Substitutions in an antibody against a DUF433 protein

The target is a DUF433 domain-containing protein from Bryobacterales, and the sequence shown may be just one domain of it.

Target sequence: MADTITNSTVDWTQCELIECVPGKVSGRPVVRGTRIMPDAIAGSYELGESIKELQAGFPTLTEAQIIRLIDFARQHHS

The binder is an antibody Fv, numbered sequentially along each chain.

Starting design: VH: QVQLQQSGAELVKPGASVKLSCKASGYTLHFLFFQWVKQRPGQGLEWIGEIQQYIGETNYNQKFKGKATLTVDTSSSTAYMQLSSLTSEDSAVYYCANIQHDYDYWGQGTTLTVSS VL: DVVMTQTPLSLPVSLGDQASISCRSSQSLLDSNGDYALHWYLQKPGQSPKLLIYKASNRESGVPDRFSGSGSGTDFTLKISRVEAEDLGVYFCSQNLDDILTFGGGTKLEIK

Predicted structure:
């Protein structure tokens, strides 16, 4: 079975940092102005990556944005 | 630091296939896409396609469907591009990249020479 | 596919000159976030392309102030106010409005 991010239970459409655009990453949620899927951030954190490691890997995201995405995922999964 | 290290130069005969590799090092969980770009000598850049690291979904430039096949090994953070039925038109430098357009990571390029 | 048309193909200059490179797209590059998905690269001989300007007008970190990008819709310009020897090479525009990336044909900035 494919390990797809689309199996996430988080409804990212409520997150102010997120957009869904037809034709961009198949319409999946991404951080506005990027091709970064928020489940990659939240999922990597749950797998043990630190916020510093995430910031180093996604240098256009601020620490505040990374924290916001992690907190959103934890508060909005079903 | 994040780096993309590409495999060495290849010299192959027409009609053969070749498999080029691109290994990411550093924070590999953050590479969502490996993109491939072709550049013939003195020519512009052609985007070949991309593969998403986690789910393996591919997106190809129509011109390269049937020519290029993209795969990824997530355990080694290595992307591969196989080029089939090689002709002299395939002689080029091939780049792998993660192109975000507000930051980019590019490999050093792999030179492919197809000669009879 | 979005076609990117770059002019001129060759731009001979003297050091210290102003240079201007044009890029036109076959459709508007305005994205849903209000940004233009138009980017500029410099490729020096024997090197991979290097990002200079993203989203039409934003300089990448470490890019000197003499580089500026402008434009909107389908019509974009890269300007170099005072060309230095390190600026010589081939400039490409690119677009990523959708998942299919396309590049302009390139402009070679070279000494007269």
């Amino acid at each position: 079975m494919a390990d797809t991010i689309t199996n996430s239970t988080v409804d990212w459409t409520q997150c102010e940092l997120i957009e869904c655009v037809p034709g961009k990453v198949s319409g999946r949620p991404v951080v506005r102005g990027t091709r970064i899927m928020p489940d990659a951030i939240a999922g990597s954190y749950e797998l043990g990556e630190s916020i510093k490691e995430l910031q180093a890997g996604f240098p256009t995201l601020t620490e505040a944005q990374i924290i916001r995405l992690i907190d959103f995922a934890r508060q909005h999964h079903s | 630091q994040v780096q993309l290290q590409q495999s060495g130069a290849e010299l192959v005969k027409p009609g053969a296939s070749v498999k080029l590799s691109c290994k990411a090092s550093g924070y590999t969980l953050h590479f969502l896409f490996f993109q491939w770009v072709k550049q013939r000598p003195g020519q512009g850049l052609e985007w070949i396609g991309e593969i998403q690291q986690y789910i393996g979904e591919t997106n190809y430039n129509q011109k390269f469907k049937g020519k290029a096949t993209l795969t990824v090994d997530t355990s080694s953070s290595t992307a591969y591009m196989q080029l089939s039925s090689l002709t002299s038109e395939d002689s080029a430098v091939y780049y792998c990249a993660n192109i975000q357009h507000d930051y980019d990571y590019w490999g050093q390029g792999t030179t492919l020479t197809v000669s009879s | 596919d979005v076609v990117m048309t770059q002019t001129p193909l060759s731009l001979p200059v003297s050091l210290g000159d102003q240079a201007s490179i044009s890029c036109r797209s076959s459709q508007s590059l305005l994205d849903s976030n209000g940004d233009y998905a138009l980017h500029w690269y410099l490729q020096k001989p024997g090197q991979s392309p290097k990002l200079l300007i993203y989203k039409a007008s934003n300089r990448e970190s470490g890019v000197p102030d003499r580089f500026s990008g402008s434009g909107s819709g389908t019509d974009f310009t890269l300007k170099i106010s005072r060309v230095e020897a390190e600026d010589l090479g081939v400039y490409f525009c690119s677009q990523n409005l959708d998942d299919i990336l396309t590049f302009g044909g390139g402009t070679k900035l070279e000494i007269k």

The site on the target spans the loops from Glu19 to Met37, the helical surface beyond them, and the loop at Phe58 to Thr60. Each candidate is built from and compared with the best design so far, called the template. All structures and binding effects are computed, not measured.

What does heavy-chain Tyr54Lys do to a CDR-H2 position with no consistent target contact? The substitution is predicted to be harmless, with no real gain, and the template stays. Lysine finds no lasting partner either, which probably explains the tie.

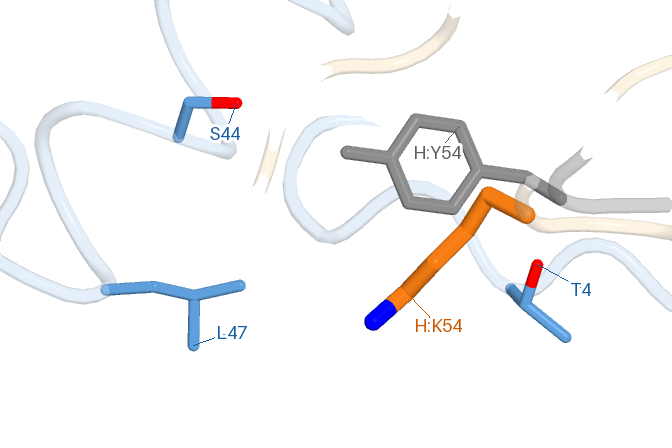
Heavy-chain Tyr54Lys is shown with target Thr4, Ser44 and Leu47, with the old side chain gray, the new one orange and target residues blue. These views use one predicted model apiece and draw its polar contacts as dashes; a bond that most other predictions lack is treated as absent in the text.

What if heavy-chain Tyr54Phe is combined with heavy-chain Gln52Asn, where the glutamine grazes target Met37? Predicted affinity increases, and both enter the template. Phe54 settles against target Ile5, Thr6, Met37, Asp39 and Ala40, heavy-chain Ile55 reaches target Arg28, and Asn52 only brushes target Val25 and Met37. A ring without a hydroxyl may be easier to bury, though the two effects are not separated.

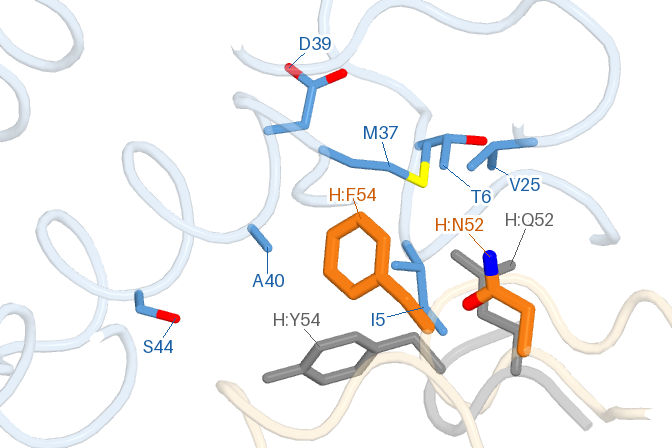
Heavy-chain Tyr54Phe and Gln52Asn are shown with target Ile5, Thr6, Val25, Met37, Asp39 and Ala40.

Heavy-chain Ile55 rests on target Thr6 and Arg28, and light-chain Asn33 lightly touches target Glu19, Arg32 and Gly33. What follows from Ile55Gln with Asn33Asp? Computed binding goes down sharply, and the pair is discarded. No reliable placement emerges, so the cause is uncertain: glutamine may spoil a nonpolar contact, or aspartate may repel target Glu19.

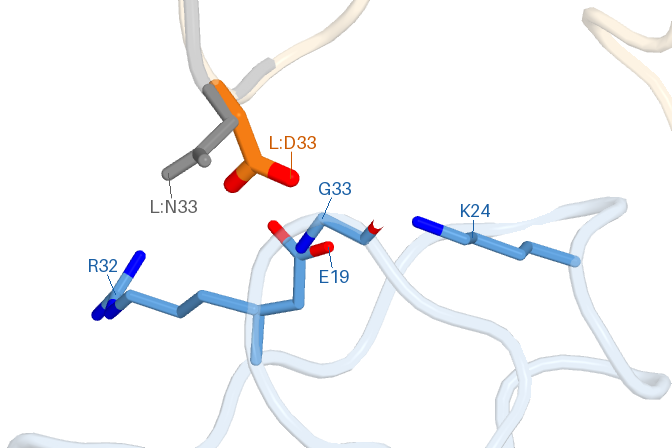
Light-chain Asn33Asp, overlaid on the earlier design's pose, is shown with target Glu19, Lys24, Arg32 and Gly33.

Light-chain Asn96, in CDR-L3, has no regular contact with the target. How does Asn96Gln fare? It is predicted to stabilize the complex and is kept. Gln96 lies against target Arg35, and light-chain Asn33 closes in on target Gly33. The extra methylene probably supplies the necessary reach.

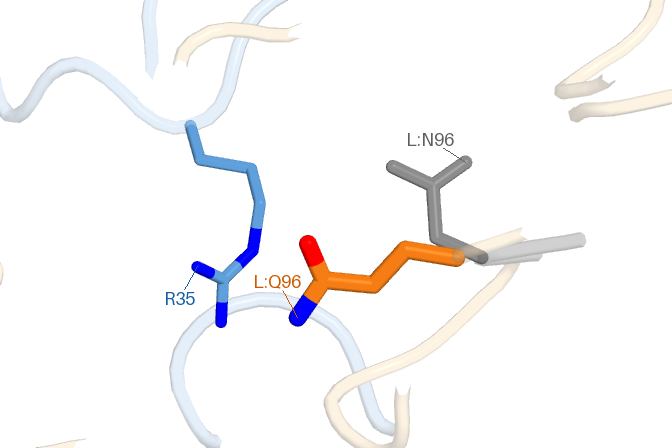
Light-chain Asn96Gln is shown with target Arg35.

Heavy-chain Asn52 brushes target Val25 and Met37, while heavy-chain Glu57 hydrogen-bonds to target Ser26 and forms a salt bridge with target Arg28. What do Asn52Arg and Glu57Asp do together? This candidate is predicted to bind more tightly and becomes the template. Arg52 lies along target Val25 and hydrogen-bonds to Ser26, despite the positive Arg35 nearby. The shorter Asp57 merely grazes target Ser26. The antibody also repositions, bringing CDR-H1 onto target Asp39, Leu47 and Phe58, which may help offset the lost salt bridge.

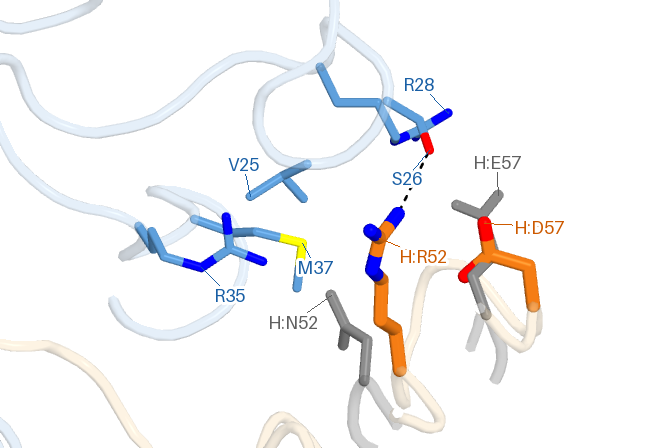
Heavy-chain Asn52Arg and Glu57Asp are shown with target Val25, Ser26, Arg28, Arg35 and Met37.

Heavy-chain Ile55 now sits against target Arg28 and Met37, and light-chain Asp98 meets target Gly23 and has a backbone hydrogen bond with target Arg35. What is the effect of Ile55Lys with Asp98Asn? Predicted affinity decreases steeply, so neither is retained. The complex cannot be modelled with confidence. Both changes make the binder more positive near target arginines, but this candidate cannot apportion the blame.

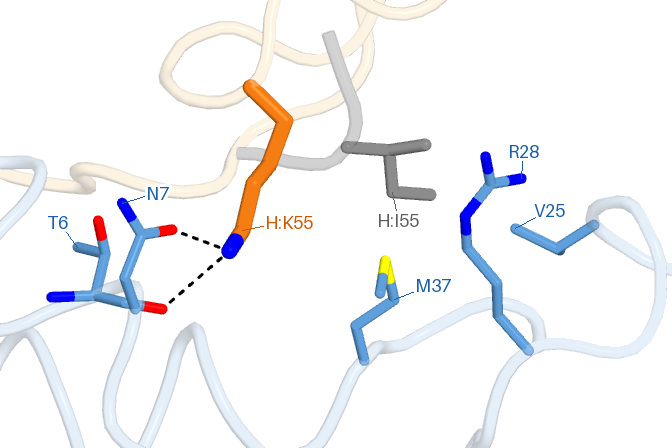
Heavy-chain Ile55Lys is shown with target Thr6, Asn7, Val25, Arg28 and Met37.

What happens with heavy-chain Tyr27Val and Arg52Leu, where the tyrosine covers target Glu49, Glu53 and Ala56, and the arginine engages target Val25 and Ser26? The pair is predicted to be harmful and is dropped. Val27 keeps only target Ala56, Leu52 just skims target Val25 and Met37, and the antibody moves. Reduced helix coverage and the missing bond to Ser26 may both contribute.

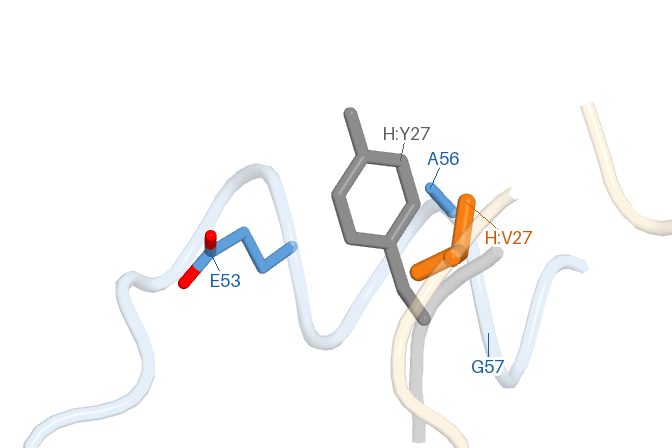
Heavy-chain Tyr27Val is shown with target Glu53, Ala56 and Gly57, with the old binder overlaid on the new pose.

How does heavy-chain Arg52Gln fare alongside light-chain Gln96Asn, given that the old residues meet target Val25 and Ser26, and target Arg35, respectively? The candidate is predicted to bind far more weakly, and the template stands. Gln52 contacts target Met37 instead, and Asn96 hardly reaches target Arg35. Both replacements seem too short, and a new salt bridge from heavy-chain Asp57 to target Arg28 does not compensate.

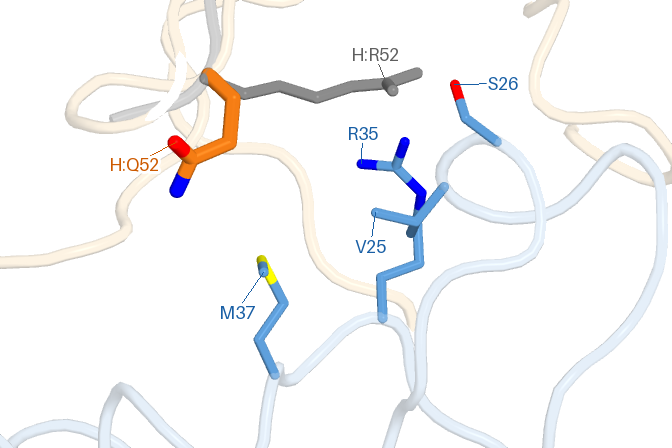
Heavy-chain Arg52Gln is shown with target Val25, Ser26, Arg35 and Met37.

Light-chain Ile100 makes no persistent target contact. What does Ile100Ser do? It is predicted to destabilize the complex greatly and is rejected. Serine makes no contact either, so direct interactions do not explain the result. Heavy-chain contacts with target Met37, Glu49 and Thr60 disappear, suggesting that the isoleucine supports the antibody's own loops or chain pairing.

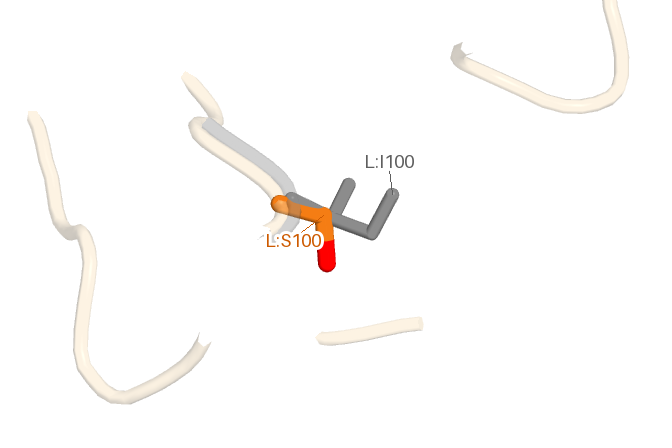
Light-chain Ile100Ser is shown, with no target residue near enough to draw.

Heavy-chain Asp102, in CDR-H3, touches and hydrogen-bonds to target Thr60. What comes of Asp102Tyr with light-chain Asp98Asn, at the position that meets target Gly23 and Arg35? Computed binding goes up, and both are carried forward. Tyr102 spreads over target Pro59 and Thr60, while Asn98 keeps target Gly23 but loses the bond to Arg35. Heavy-chain Gln100 gains a hydrogen bond to the backbone of target Gly57, and heavy-chain Phe31 reaches target Ser44. Aromatic rings fit well against proline, a plausible but unisolated source of the gain.

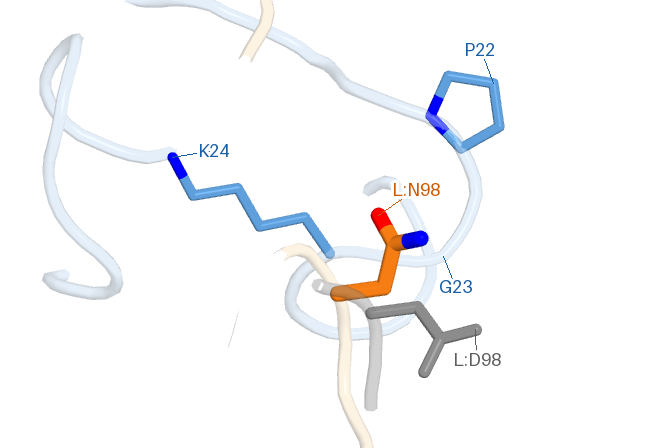
Light-chain Asp98Asn is shown with target Pro22, Gly23 and Lys24.

Heavy-chain Gln53 grazes target Met37, near Ile55 on target Arg28 and Met37. What do heavy-chain Gln53Leu and Ile55Lys yield? They are predicted to be very harmful and are set aside. No dependable binding arrangement appears. Lys55 is again a suspect, leaving the leucine's own effect unknown.

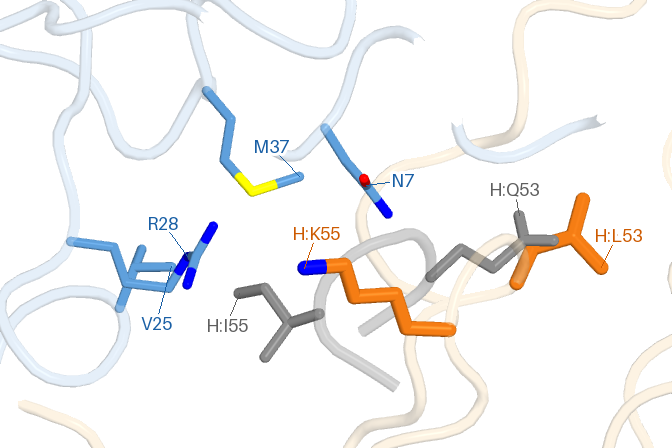
Heavy-chain Ile55Lys and Gln53Leu, overlaid on the earlier design's pose, are shown with target Asn7, Val25, Arg28 and Met37.

What if heavy-chain Ile55Lys, at that same spot, is paired with heavy-chain Tyr103Pro, whose tyrosine leans on target Pro59? Predicted affinity decreases markedly, and the template is unchanged. Pro103 still meets target Pro59, but Lys55 has no stable contact, and heavy-chain Phe31 leaves target Gly43 and Ser44. Losing the isoleucine's packing is a likely cause, though proline could also strain CDR-H3.

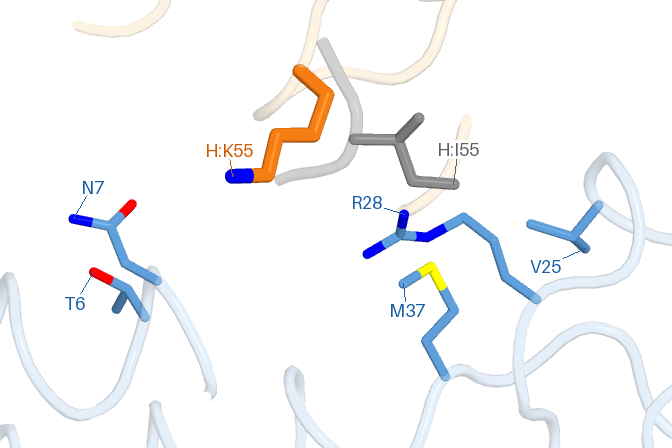
Heavy-chain Ile55Lys is shown with target Thr6, Asn7, Val25, Arg28 and Met37.

Heavy-chain Phe31 lies across target Asp39, Ala40, Gly43 and Ser44, and light-chain Ser32 hydrogen-bonds to target Glu19. How do Phe31Tyr and Ser32Asn compare? Computed binding stays about level, and they are not adopted. Tyr31 holds the same patch except for target Ser44, and Asn32 preserves the hydrogen bond, so both seem to do much the same job as before.

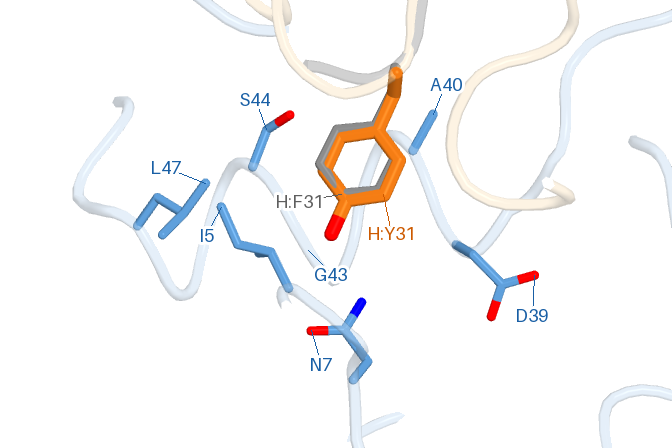
Heavy-chain Phe31Tyr is shown with target Asp39, Ala40, Gly43 and Ser44.

What does heavy-chain Ile55Lys do alone, replacing the side chain against target Arg28 and Met37? Computed binding goes down drastically, and isoleucine stays. No trustworthy complex is obtained. This substitution could therefore account for the losses in every pair containing it, probably because it trades nonpolar packing for a positive charge beside target Arg28.

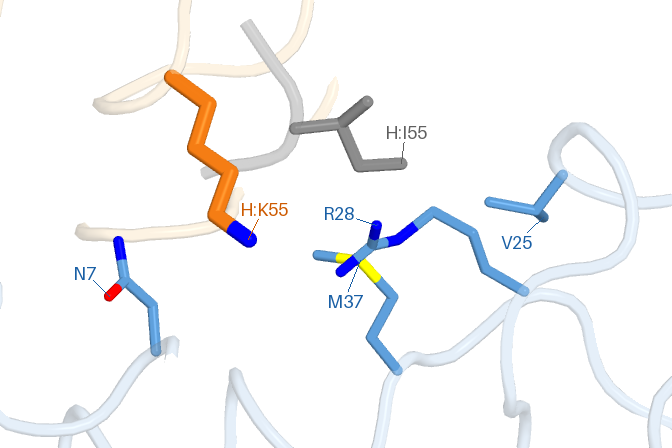
Heavy-chain Ile55Lys, overlaid on the earlier design's pose, is shown with target Asn7, Val25, Arg28 and Met37.

And what about heavy-chain Arg52Asn alone, where arginine lies on target Val25 and bonds to Ser26? The candidate is predicted to bind much more weakly and is not kept. Asn52 makes only glancing contact with target Val25 and Met37. The antibody sits differently, with heavy-chain Tyr27 leaving target Glu53 and Ala56. Arginine apparently offers a combination of length and hydrogen bonding that asparagine, glutamine and leucine lack.

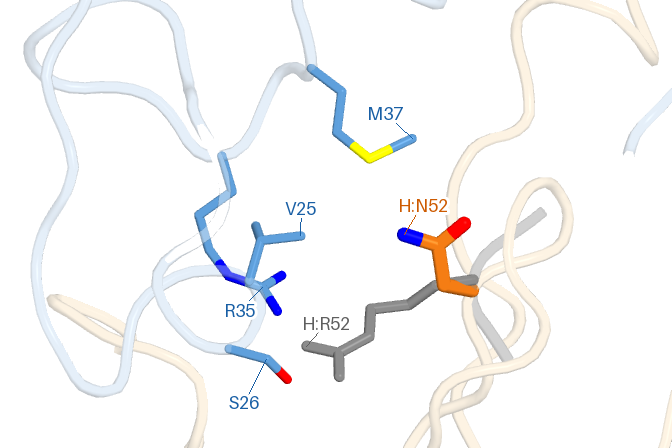
Heavy-chain Arg52Asn is shown with target Val25, Ser26, Arg35 and Met37.

Heavy-chain Phe54 contacts target Asn7, Met37 and Asp39. What does Phe54Glu bring? It is predicted to destabilize the complex, so phenylalanine remains. Glu54 finds no regular partner, and heavy-chain Phe31 loses target Gly43 and Ser44. A carboxylate probably suits neither the nonpolar methionine nor the acidic aspartate. Like tyrosine and lysine earlier, it fails to reproduce phenylalanine's packing.

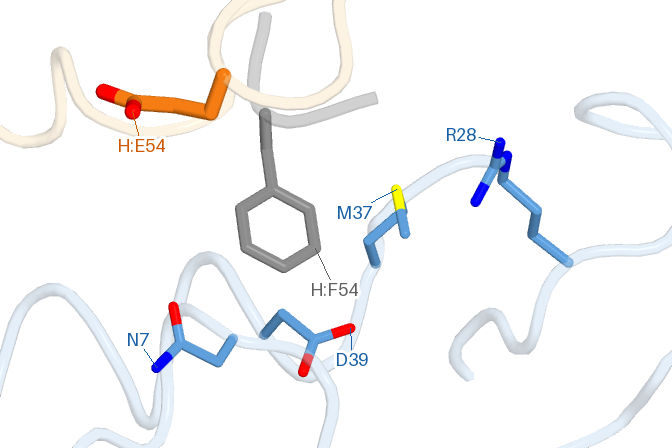
Heavy-chain Phe54Glu is shown with target Asn7, Arg28, Met37 and Asp39.

Heavy-chain Phe33 rests on target Val25 and Met37, and heavy-chain Tyr102 on target Pro59 and Thr60. What results from Phe33Ile with Tyr102Ile? Predicted affinity decreases greatly, and both are discarded. Ile102 keeps its position's partners, but Ile33 only brushes target Arg35. Heavy-chain Arg52 loses its bond to target Ser26, and heavy-chain Phe54 leaves target Met37. The ring at 33 may organize this cluster, although the change at 102 could also matter.

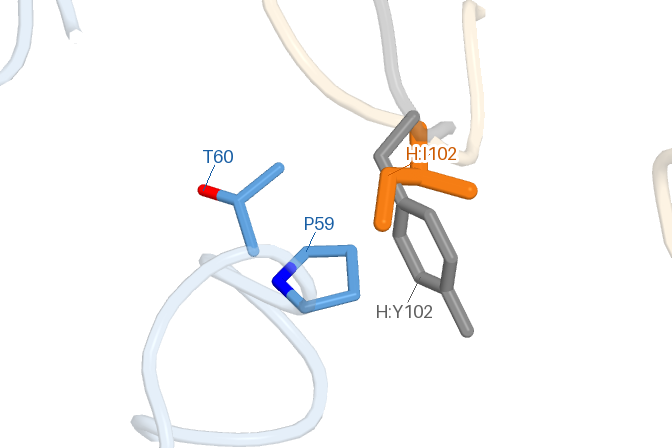
Heavy-chain Tyr102Ile is shown with target Pro59 and Thr60, with the old binder overlaid on the new pose.

The best design overall carries heavy-chain Gln52Arg, Tyr54Phe, Glu57Asp and Asp102Tyr, with light-chain Asn96Gln and Asp98Asn. It is predicted to bind far more tightly than the starting design, with a confidently modelled interface.

Final design: VH: QVQLQQSGAELVKPGASVKLSCKASGYTLHFLFFQWVKQRPGQGLEWIGEIRQFIGDTNYNQKFKGKATLTVDTSSSTAYMQLSSLTSEDSAVYYCANIQHYYDYWGQGTTLTVSS VL: DVVMTQTPLSLPVSLGDQASISCRSSQSLLDSNGDYALHWYLQKPGQSPKLLIYKASNRESGVPDRFSGSGSGTDFTLKISRVEAEDLGVYFCSQQLNDILTFGGGTKLEIK

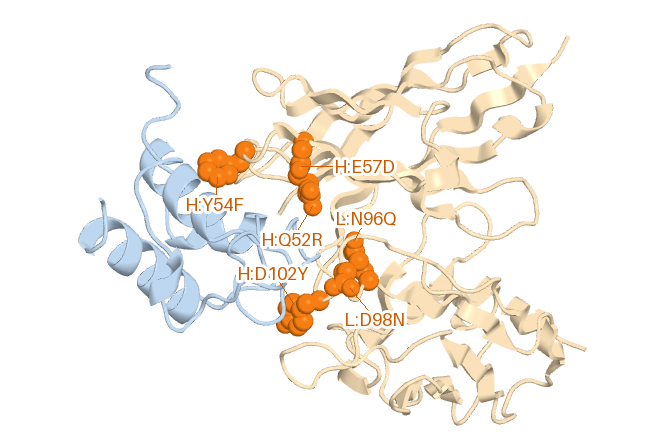
The final complex is shown with the target pale blue, the binder pale orange and side chains that differ from the start as orange spheres.

Against this target, the predictions favor nonpolar packing around its Val25, Arg28 and Met37, supplied by heavy-chain Phe54 and Ile55 and probably Phe33. Heavy-chain position 52 needs a long hydrogen-bond donor, best filled here by arginine reaching target Ser26. Target Arg35 is met by light-chain Gln96 and by salt bridges from heavy-chain Glu50 and light-chain Asp99, although those two acids are untested.

At the edges, the favored design puts aromatic rings on the target's helices, through heavy-chain Tyr27 and Phe31, and on target Pro59, through heavy-chain Tyr102 and Tyr103. A small polar residue at light-chain 32 serves target Glu19. The predictions argue against lysine at heavy-chain 55, glutamate at heavy-chain 54, shorter side chains at heavy-chain 52 or light-chain 96, and serine in place of light-chain Ile100, even though that residue has no lasting contact with the target.